Improving a minibinder against a Clostridium estertheticum protein

The binder covered a helical face of an abortive infection family protein from Clostridium estertheticum. This surface combined exposed hydrophobic side chains with polar and charged ones, and the 89-residue minibinder met it mainly with its first and third helices, assisted by the fourth. All structures and binding outcomes described here were predicted by computer, not measured.

Target sequence (possibly one domain of the protein): MGQGYVTEEWNKSLLRRGTDPKGAIKMSRTLLETTCKYILDKLQVKYKDDEDLPALYNITSKQLNLSPSQEEIIKQILGGCFSIVQGIGSLRNRISDAHGQGIDKTNPYERHAMLTVNAAGTLATFLLQTFEESKI

Starting binder: MEEEIFEKLNELFDKLMATGGNSEERKKIIGENFEELADKIEEYAKEDKELAMMFISVLLLYILAAAPSPETKKYVEELAKLYLKVKAQ

Predicted starting complex, target first:
Amino acid sequence: MGQGYVTEEWNKSLLRRGTDPKGAIKMSRTLLETTCKYILDKLQVKYKDDEDLPALYNITSKQLNLSPSQEEIIKQILGGCFSIVQGIGSLRNRISDAHGQGIDKTNPYERHAMLTVNAAGTLATFLLQTFEESKI
Amino acid sequence: MEEEIFEKLNELFDKLMATGGNSEERKKIIGENFEELADKIEEYAKEDKELAMMFISVLLLYILAAAPSPETKKYVEELAKLYLKVKAQ
């Protein structure tokens, strides 16, 4: 698996984010999961067959601990991106419950879905780039 | 205010993807958009700290994944400082 594969699969989800945002989100989460599994397999790090995405990401991000000076703050910042992908935290709370009023055709859900797809694919790309730069 | 930042981040992403991977174009696009975005996010952080930190994370991620270079490293460092500043408030 190289960056070309990630780009091609990510492009499929990008093409769908406008017409099928929920499907595109699912595709992008699967891409991120596949990317994590690929990296862990190459590093010969074991994970459970049924590990969920949060666990896979946590294990993967720990393995890619390569830059000591600013690595922890960058990992904290990237954790924010992952929270967006999972739909956890402030972003989800601001859209789903407090504003479940009669839905306009172009509601906030779609722009948040677009951000989620964009972030998930970008994060998968970043993880793969980091792994490839760190090959031993 | 948050709506505008969402739109600008999505527009930035679209601009970066439209380059077809051209490194010089990506660096230019980052340079043209970074200051405005960073300033808007910093101002917004006074209203919603957590969402602002998430916006910083996305912008940082775009730069790291799409335009990693010595020229853009300064933007990564500025975002790391902004993130810590917002987190501490």

Each step changed only the binder and was compared with the parent sequence, the best design up to that point.

Step 1. Threonine was put in place of Ser57, a third-helix residue that touched target Ile77 and Gly80 and hydrogen-bonded to the Ile77 backbone. With this change, predicted binding held steady, so the parent stayed. Threonine lost the hydrogen bond and lay against target Ile77 and Cys81, apparently an even trade.

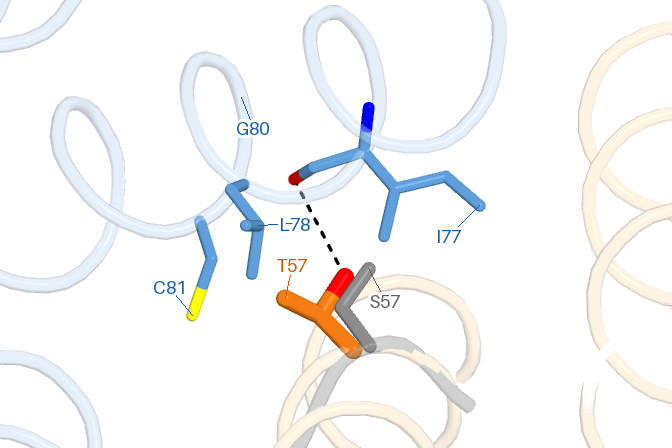
Threonine in place of Ser57 near target Ile77, Gly80 and Cys81, with the old side chain gray, the new one orange and target residues blue. Each close-up shows one of several predicted models, with close polar atoms joined by dashes; the description keeps to bonds found in a majority of the models.

Step 2. Methionine went in place of Lys87, which hydrogen-bonded from the fourth helix to target Gln76. The sequence containing it was predicted to bind with unchanged tightness and was not kept. Methionine made no lasting contact, suggesting that the lysine's bond had been worth little.

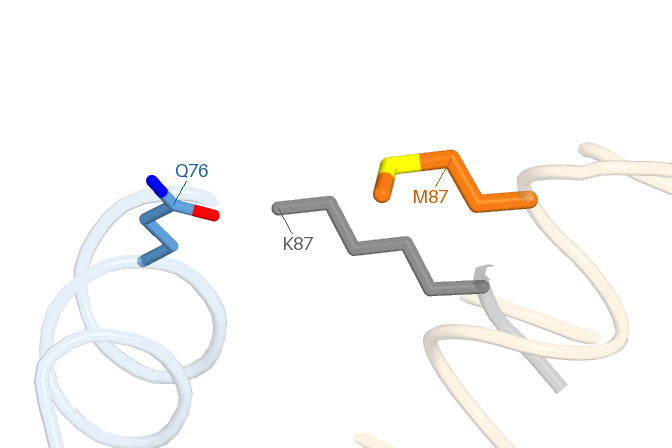
Methionine in place of Lys87, beside target Gln76.

Step 3. Glutamate was tried in place of Asp14, the first-helix salt-bridge partner of target Arg17. For this variant, computed affinity stayed level, and the parent remained. The longer acid preserved the bridge, so either length seemed acceptable, although binder Glu3 lost its bridge to target Arg111.

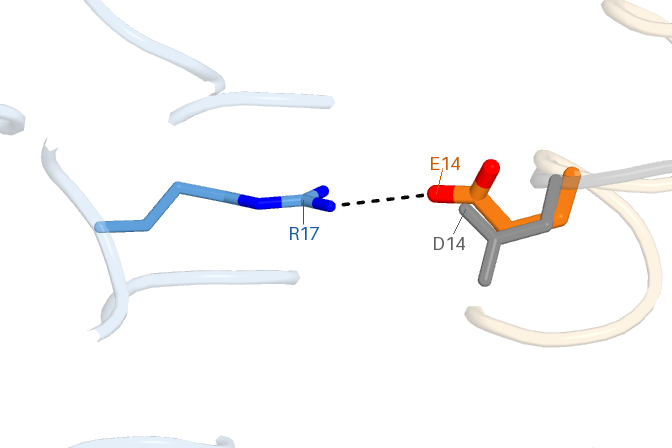
Glutamate in place of Asp14, beside target Arg17.

Step 4. The third helix received methionine in place of Leu51, asparagine in place of Ser57 and phenylalanine in place of Leu60. Leu51 had grazed target Arg94, while the other two met target Ile77. This form was expected to grip just as tightly and was set aside. The binder moved: Met51 brushed target His112, Asn57 bonded to the backbone of target Gln76, and Phe60 reached target Ile73. The new contacts seemingly only replaced the old.

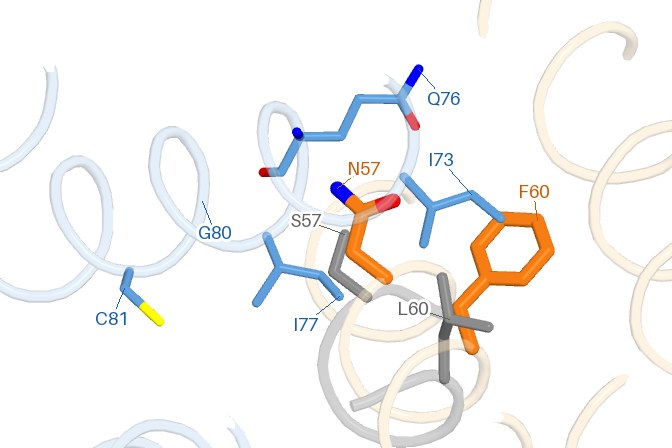
Asparagine in place of Ser57 and phenylalanine in place of Leu60, with target Ile73, Gln76 and Ile77.

Step 5. Glutamine went in place of Phe6, and phenylalanine in place of both Tyr62 and Tyr83. Phe6 had nestled among target Leu91, Arg111, His112 and Leu115; Tyr62 had touched target Thr122, and Tyr83 target Ile73, Gln76 and Ile77. Once these were introduced, the design became a weaker binder in the prediction and was dropped. Both phenylalanines found contacts in a shifted arrangement, but Gln6 only skimmed its neighbours. Losing the ring at position 6 was a plausible cause, though not an isolated one.

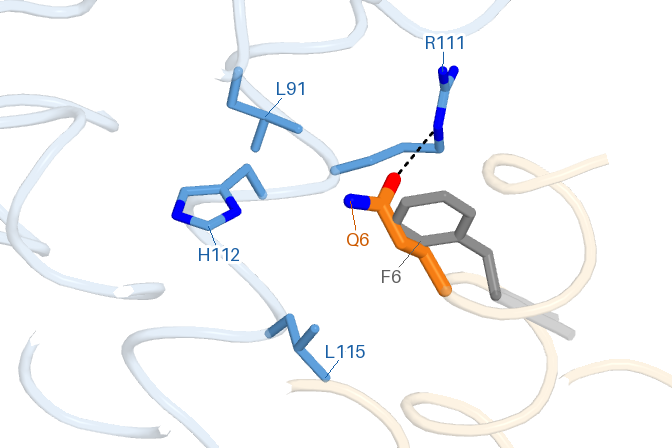
Glutamine in place of Phe6, with target Leu91, Arg111, His112 and Leu115.

Step 6. This step put methionine in place of Ile56 and glutamate in place of both Val58 and Leu84. Ile56 had no regular target partner, Val58 lightly touched target Cys81, Ile84 and Leu115, and Leu84 rested on target Ile73. Modelled binding held steady, leaving the parent in place. As the binder resettled, Met56 stayed clear, Glu58 bonded to the backbone of target Ala119, and Glu84 approached target Glu72. The new bond and the like-charge repulsion may have cancelled.

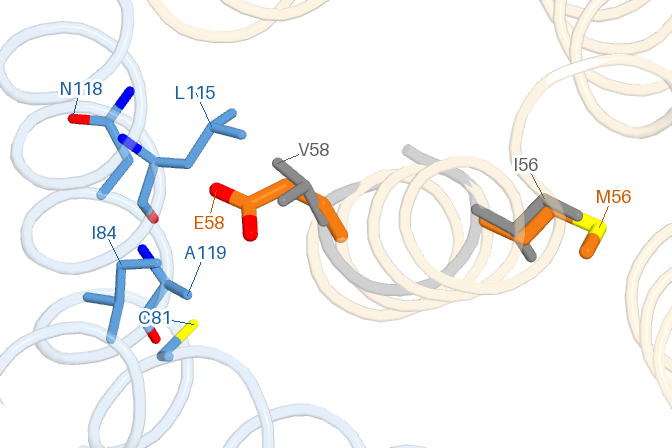
Glutamate in place of Val58 and methionine in place of Ile56, with target Cys81, Leu115 and Ala119.

Step 7. Tyrosine was put in place of Leu61, which sat on the third helix among target Cys81, Ala119, Thr122, Leu123 and Phe126. The sequence containing it was predicted to bind more tightly and became the parent. The ring reached target Ile73, Ile74 and Ile77 while retaining Leu123 and Phe126. The binder also repositioned, with its Asn10 bonding to the backbone of target Leu115. The gain could have come from the ring's hydrophobic contacts, the new seating, or both.

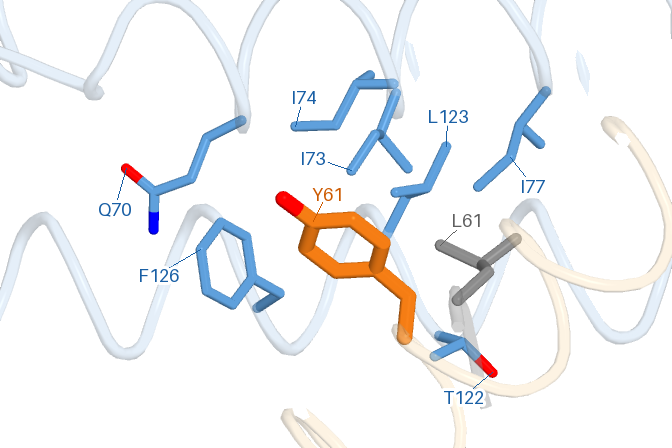
Tyrosine in place of Leu61, with target Ile73, Ile74, Ile77, Leu123 and Phe126.

Step 8. Arginine went in place of Glu2, threonine in place of Glu50 and glutamate in place of Ser57. Glu2 had formed a salt bridge with target Arg94, Glu50 a backbone hydrogen bond with target Gln76, and Ser57 contacts with target Ile73 and Ile77. Predicted affinity fell sharply, and the variant was discarded. No reliable bound arrangement emerged. An arginine facing another arginine, or an acid pressed against isoleucines, might have been responsible.

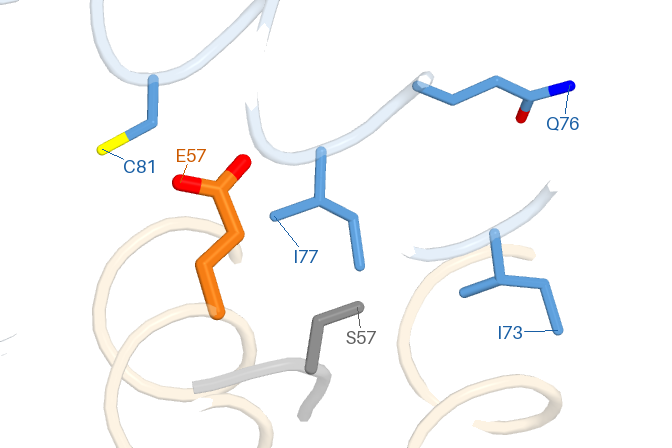
Glutamate in place of Ser57, with target Ile73, Gln76, Ile77 and Cys81.

Step 9. Leucine was tried in place of Glu3, aspartate in place of Glu7 and phenylalanine in place of Leu60. Glu3 had leaned on target Arg111, Glu7 had grazed target Thr106 and Arg111, and Leu60 had brushed target Ile73. This form gripped less tightly in the model and was dropped. Yet Leu3 added target Pro108, Asp7 made a salt bridge with Arg111, and Phe60 met target Gln70 and Ile73. These contacts did not explain the decline, although the binder shifted and its Asp14 lost the bridge to target Arg17.

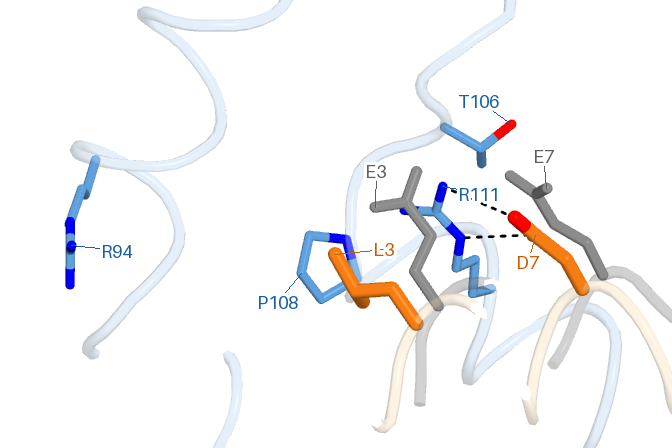
Leucine in place of Glu3 and aspartate in place of Glu7, with target Thr106, Pro108 and Arg111.

Step 10. Asparagine went in place of Met1, glutamate in place of Asp14 and arginine in place of Tyr61. Met1 lay off the interface, Asp14 paired with target Arg17, and Tyr61 occupied the hydrophobic patch around target Ile77 and Phe126. The design became a far weaker predicted binder and was discarded. It could not be placed on the target with confidence. Since Glu14 had been tolerated earlier, a charge in that patch was the likeliest cause.

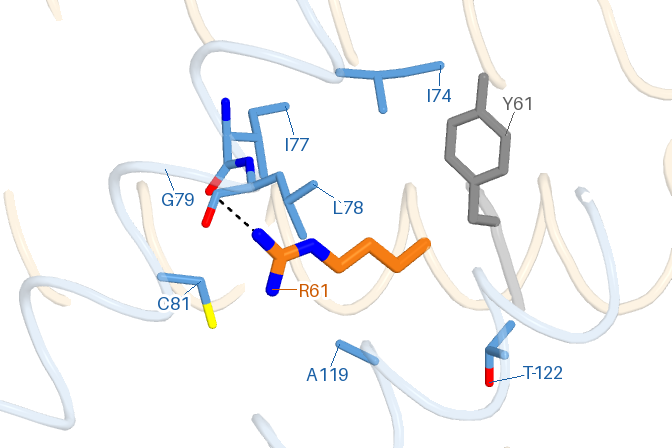
Arginine in place of Tyr61, with target Ile74, Ile77, Cys81 and Thr122.

Step 11. Leucine was put in place of Met54, tyrosine in place of Ala66 and lysine in place of Glu77. Only Met54 had consistently touched the target, at Gly80 and Leu115. When these were introduced, predicted binding improved, and all were carried forward. Leu54 fitted against target Ile77, Gly80 and Cys81. Tyr66 reached target Thr122 and Thr125, hydrogen-bonding to the former, while Lys77 stayed away. Either third-helix change could have helped, the leucine by fitting a nonpolar spot or the tyrosine by extending the interface.

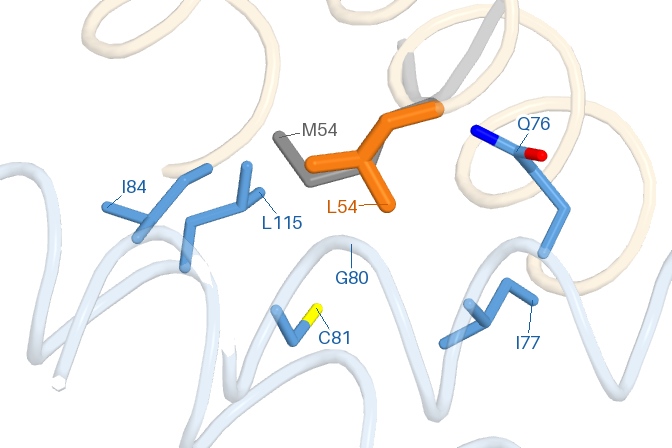
Leucine in place of Met54, with target Ile77, Gly80, Cys81 and Leu115.

Step 12. Lysine went in place of Leu54, and isoleucine in place of both Tyr61 and Tyr66. These had covered the areas around target Cys81, Phe126 and Thr122, respectively. The resulting sequence was computed to bind more loosely and was not kept. With the binder displaced, Lys54 touched only target Ile84, Ile61 remained among hydrophobic residues, and Ile66 touched Thr122 without hydrogen bonds. Both the added charge and the lost bonds were plausible costs.

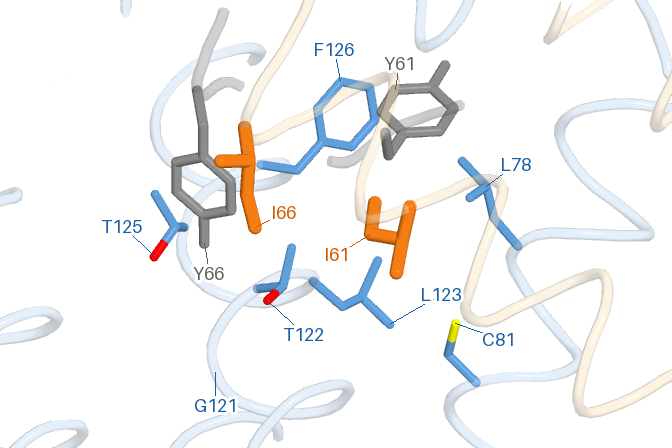
Isoleucine in place of Tyr61 and Tyr66, with target Cys81, Thr122, Thr125 and Phe126.

Step 13. Leucine was tried in place of Phe6, glutamine in place of Arg26 and asparagine in place of Met53. Phe6 had contacted target Ile84, Arg111, His112 and Leu115, Arg26 nothing steadily, and Met53 target Gln76. Expected affinity fell, so the parent stayed. Leu6 no longer reached Ile84, Gln26 remained clear, and Asn53 scarcely met Gln76. The smaller side chains at positions 6 and 53 probably covered less of the target.

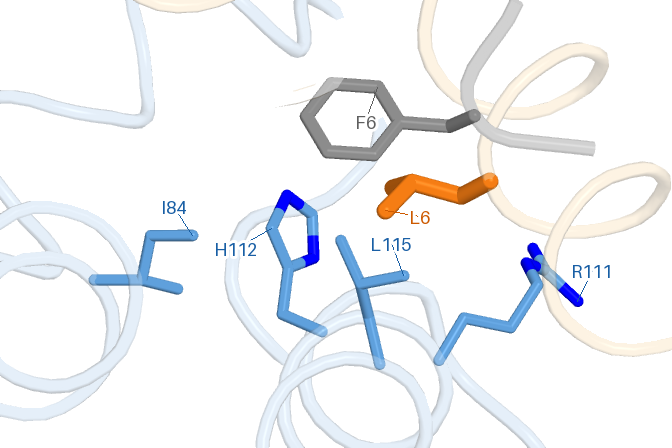
Leucine in place of Phe6, with target Ile84, Arg111, His112 and Leu115.

Step 14. Tyrosine went in place of Phe34, lysine in place of Met53 and leucine in place of Tyr61. Phe34 was outside the interface, Met53 lay along target Gln76, and Tyr61 spanned target Ile73, Ile74, Ile77, Leu123 and Phe126. This form was predicted to grip more tightly and became the parent. Tyr34 stayed clear, Lys53 kept Gln76, and Leu61 met target Ile77, Thr122, Leu123 and Phe126. Binder Tyr83 gained a hydrogen bond to Gln76. No single change could be credited, but position 61 evidently did not need a ring in this setting.

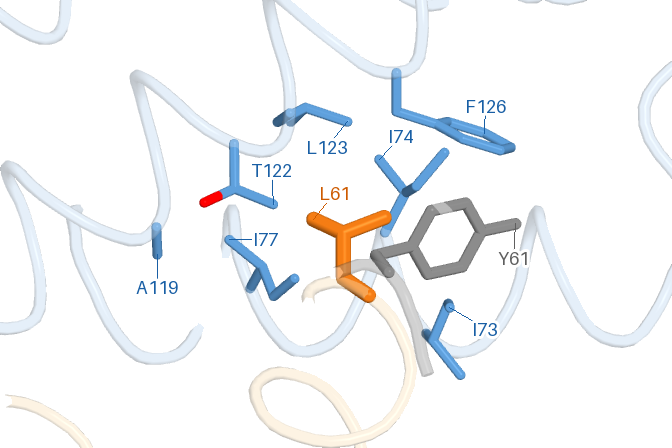
Leucine in place of Tyr61, with target Ile77, Thr122, Leu123 and Phe126.

Step 15. Asparagine was put in place of Tyr62, a third-helix residue resting on target Thr122. The design became a much weaker binder in the model and was discarded. Asn62 hardly reached the threonine, and the binder slid, losing contacts with target Ile73. The large ring had probably helped seat the whole helix.

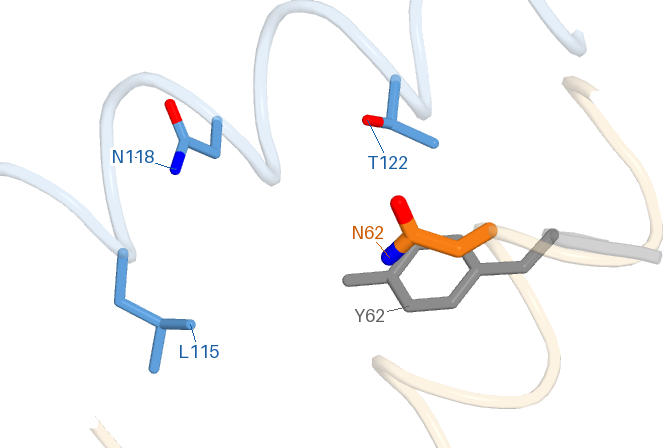
Asparagine in place of Tyr62, with target Leu115, Asn118 and Thr122.

Step 16. Tyrosine went in place of Glu2, and isoleucine in place of both Leu60 and Tyr66. Glu2 had paired with target Arg94, Leu60 had touched target Ile73, and Tyr66 had hydrogen-bonded to target Thr122. Computed binding declined, and the parent remained. Each new residue touched the same partner, but the salt bridge and hydrogen bond disappeared, as did binder Ala65's backbone bond to target Gln129. Nonpolar contact seemed a poor substitute for these links.

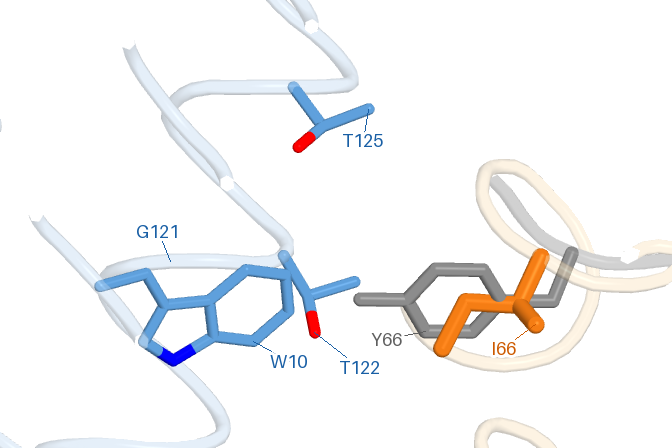
Isoleucine in place of Tyr66, with target Trp10, Thr122 and Thr125.

Step 17. Tyrosine was tried in place of Phe55, which lay on the third helix against target Leu115. The sequence containing it was predicted to bind far more loosely and was dropped. Tyr55 merely grazed target Arg111, the binder moved, and its Leu9 also lost Leu115. The added hydroxyl was probably too bulky or too polar for this spot.

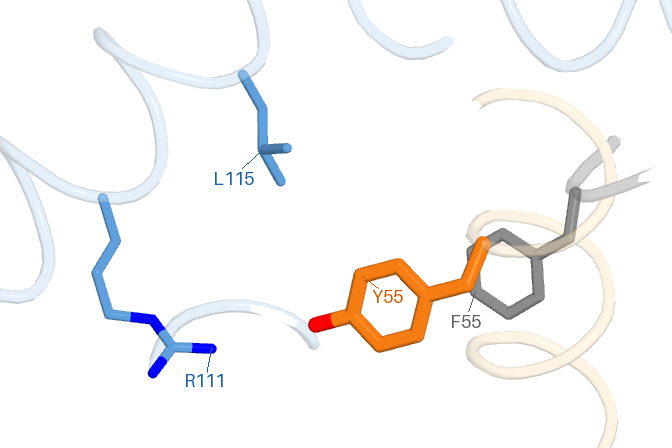
Tyrosine in place of Phe55, with target Arg111 and Leu115.

Step 18. Histidine went in place of both Asn10 and Ser57, and threonine in place of Tyr66. Asn10 had hydrogen-bonded to target Asn118 and the Leu115 backbone, Ser57 had touched target Ile73 and Ile77, and Tyr66 had bonded to target Thr122. Modelled affinity fell steeply, and the variant was discarded. His10 kept only the backbone bond, His57 added target Gln76, and Thr66 fell out of contact. Lost hydrogen bonds and crowding at position 57 could each have contributed.

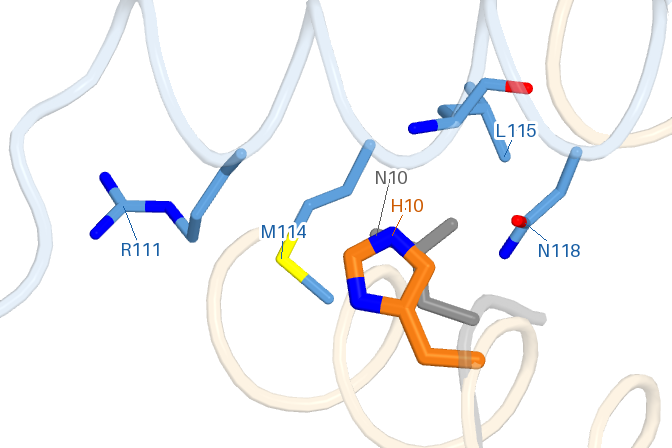
Histidine in place of Asn10, with target Arg111, Met114, Leu115 and Asn118.

Step 19. Valine was put in place of Asn10, tyrosine in place of Ile41 and isoleucine in place of Tyr66. Asn10 and Tyr66 held the hydrogen bonds just described, while Ile41 lay off the interface. This form was expected to grip far less tightly and was not kept. Val10 touched target Met114 and Leu115, and Ile66 target Thr122, but neither side chain could hydrogen-bond. That loss likely mattered, though Tyr41, still clear of the target, might have disturbed the binder's fold.

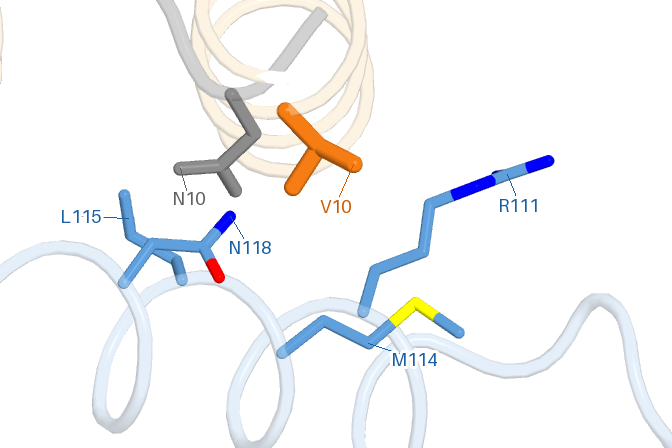
Valine in place of Asn10, with target Met114, Leu115 and Asn118.

The best design was the one from step 14, with a confidently modelled interface and far stronger predicted binding than the start. It carried Tyr34, Lys53, Leu54, Tyr66 and Lys77, with position 61 back at leucine.

Final binder: MEEEIFEKLNELFDKLMATGGNSEERKKIIGENYEELADKIEEYAKEDKELAKLFISVLLLYILAYAPSPETKKYVKELAKLYLKVKAQ

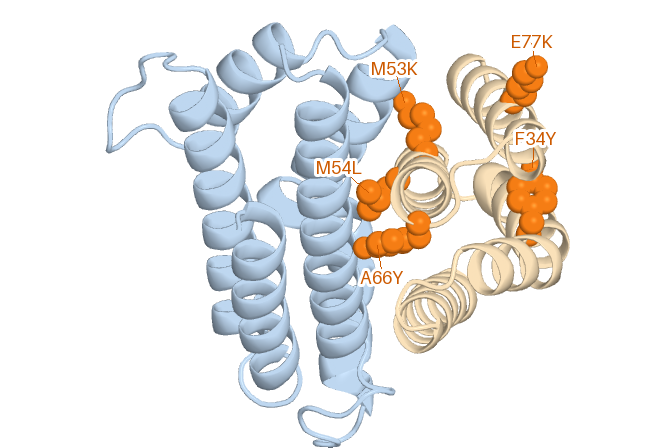
The final complex, with the target pale blue, the binder pale orange and side chains that differ from the start as orange spheres.

Overall, the predictions favored a hydrophobic third helix: leucine at binder position 54 against target Ile77, Gly80 and Cys81, and leucine or tyrosine at 61 against target Leu123 and Phe126, with a small residue at 57 between them. They favored phenylalanine at binder positions 6 and 55 around target Leu115, and tyrosine at 62 and 66 over target Thr122. The preferred polar links joined binder Asn10 to target Leu115 and Asn118, Tyr66 to target Thr122, and Glu2 to target Arg94.

The clearest things to avoid, each tested alone, were a hydroxyl on binder Phe55 and a small polar residue in place of Tyr62. Evidence from combined changes also argued against charges at binder positions 54, 57 and 61, shrinking Phe6, and giving up the hydrogen bonds of Asn10 and Tyr66.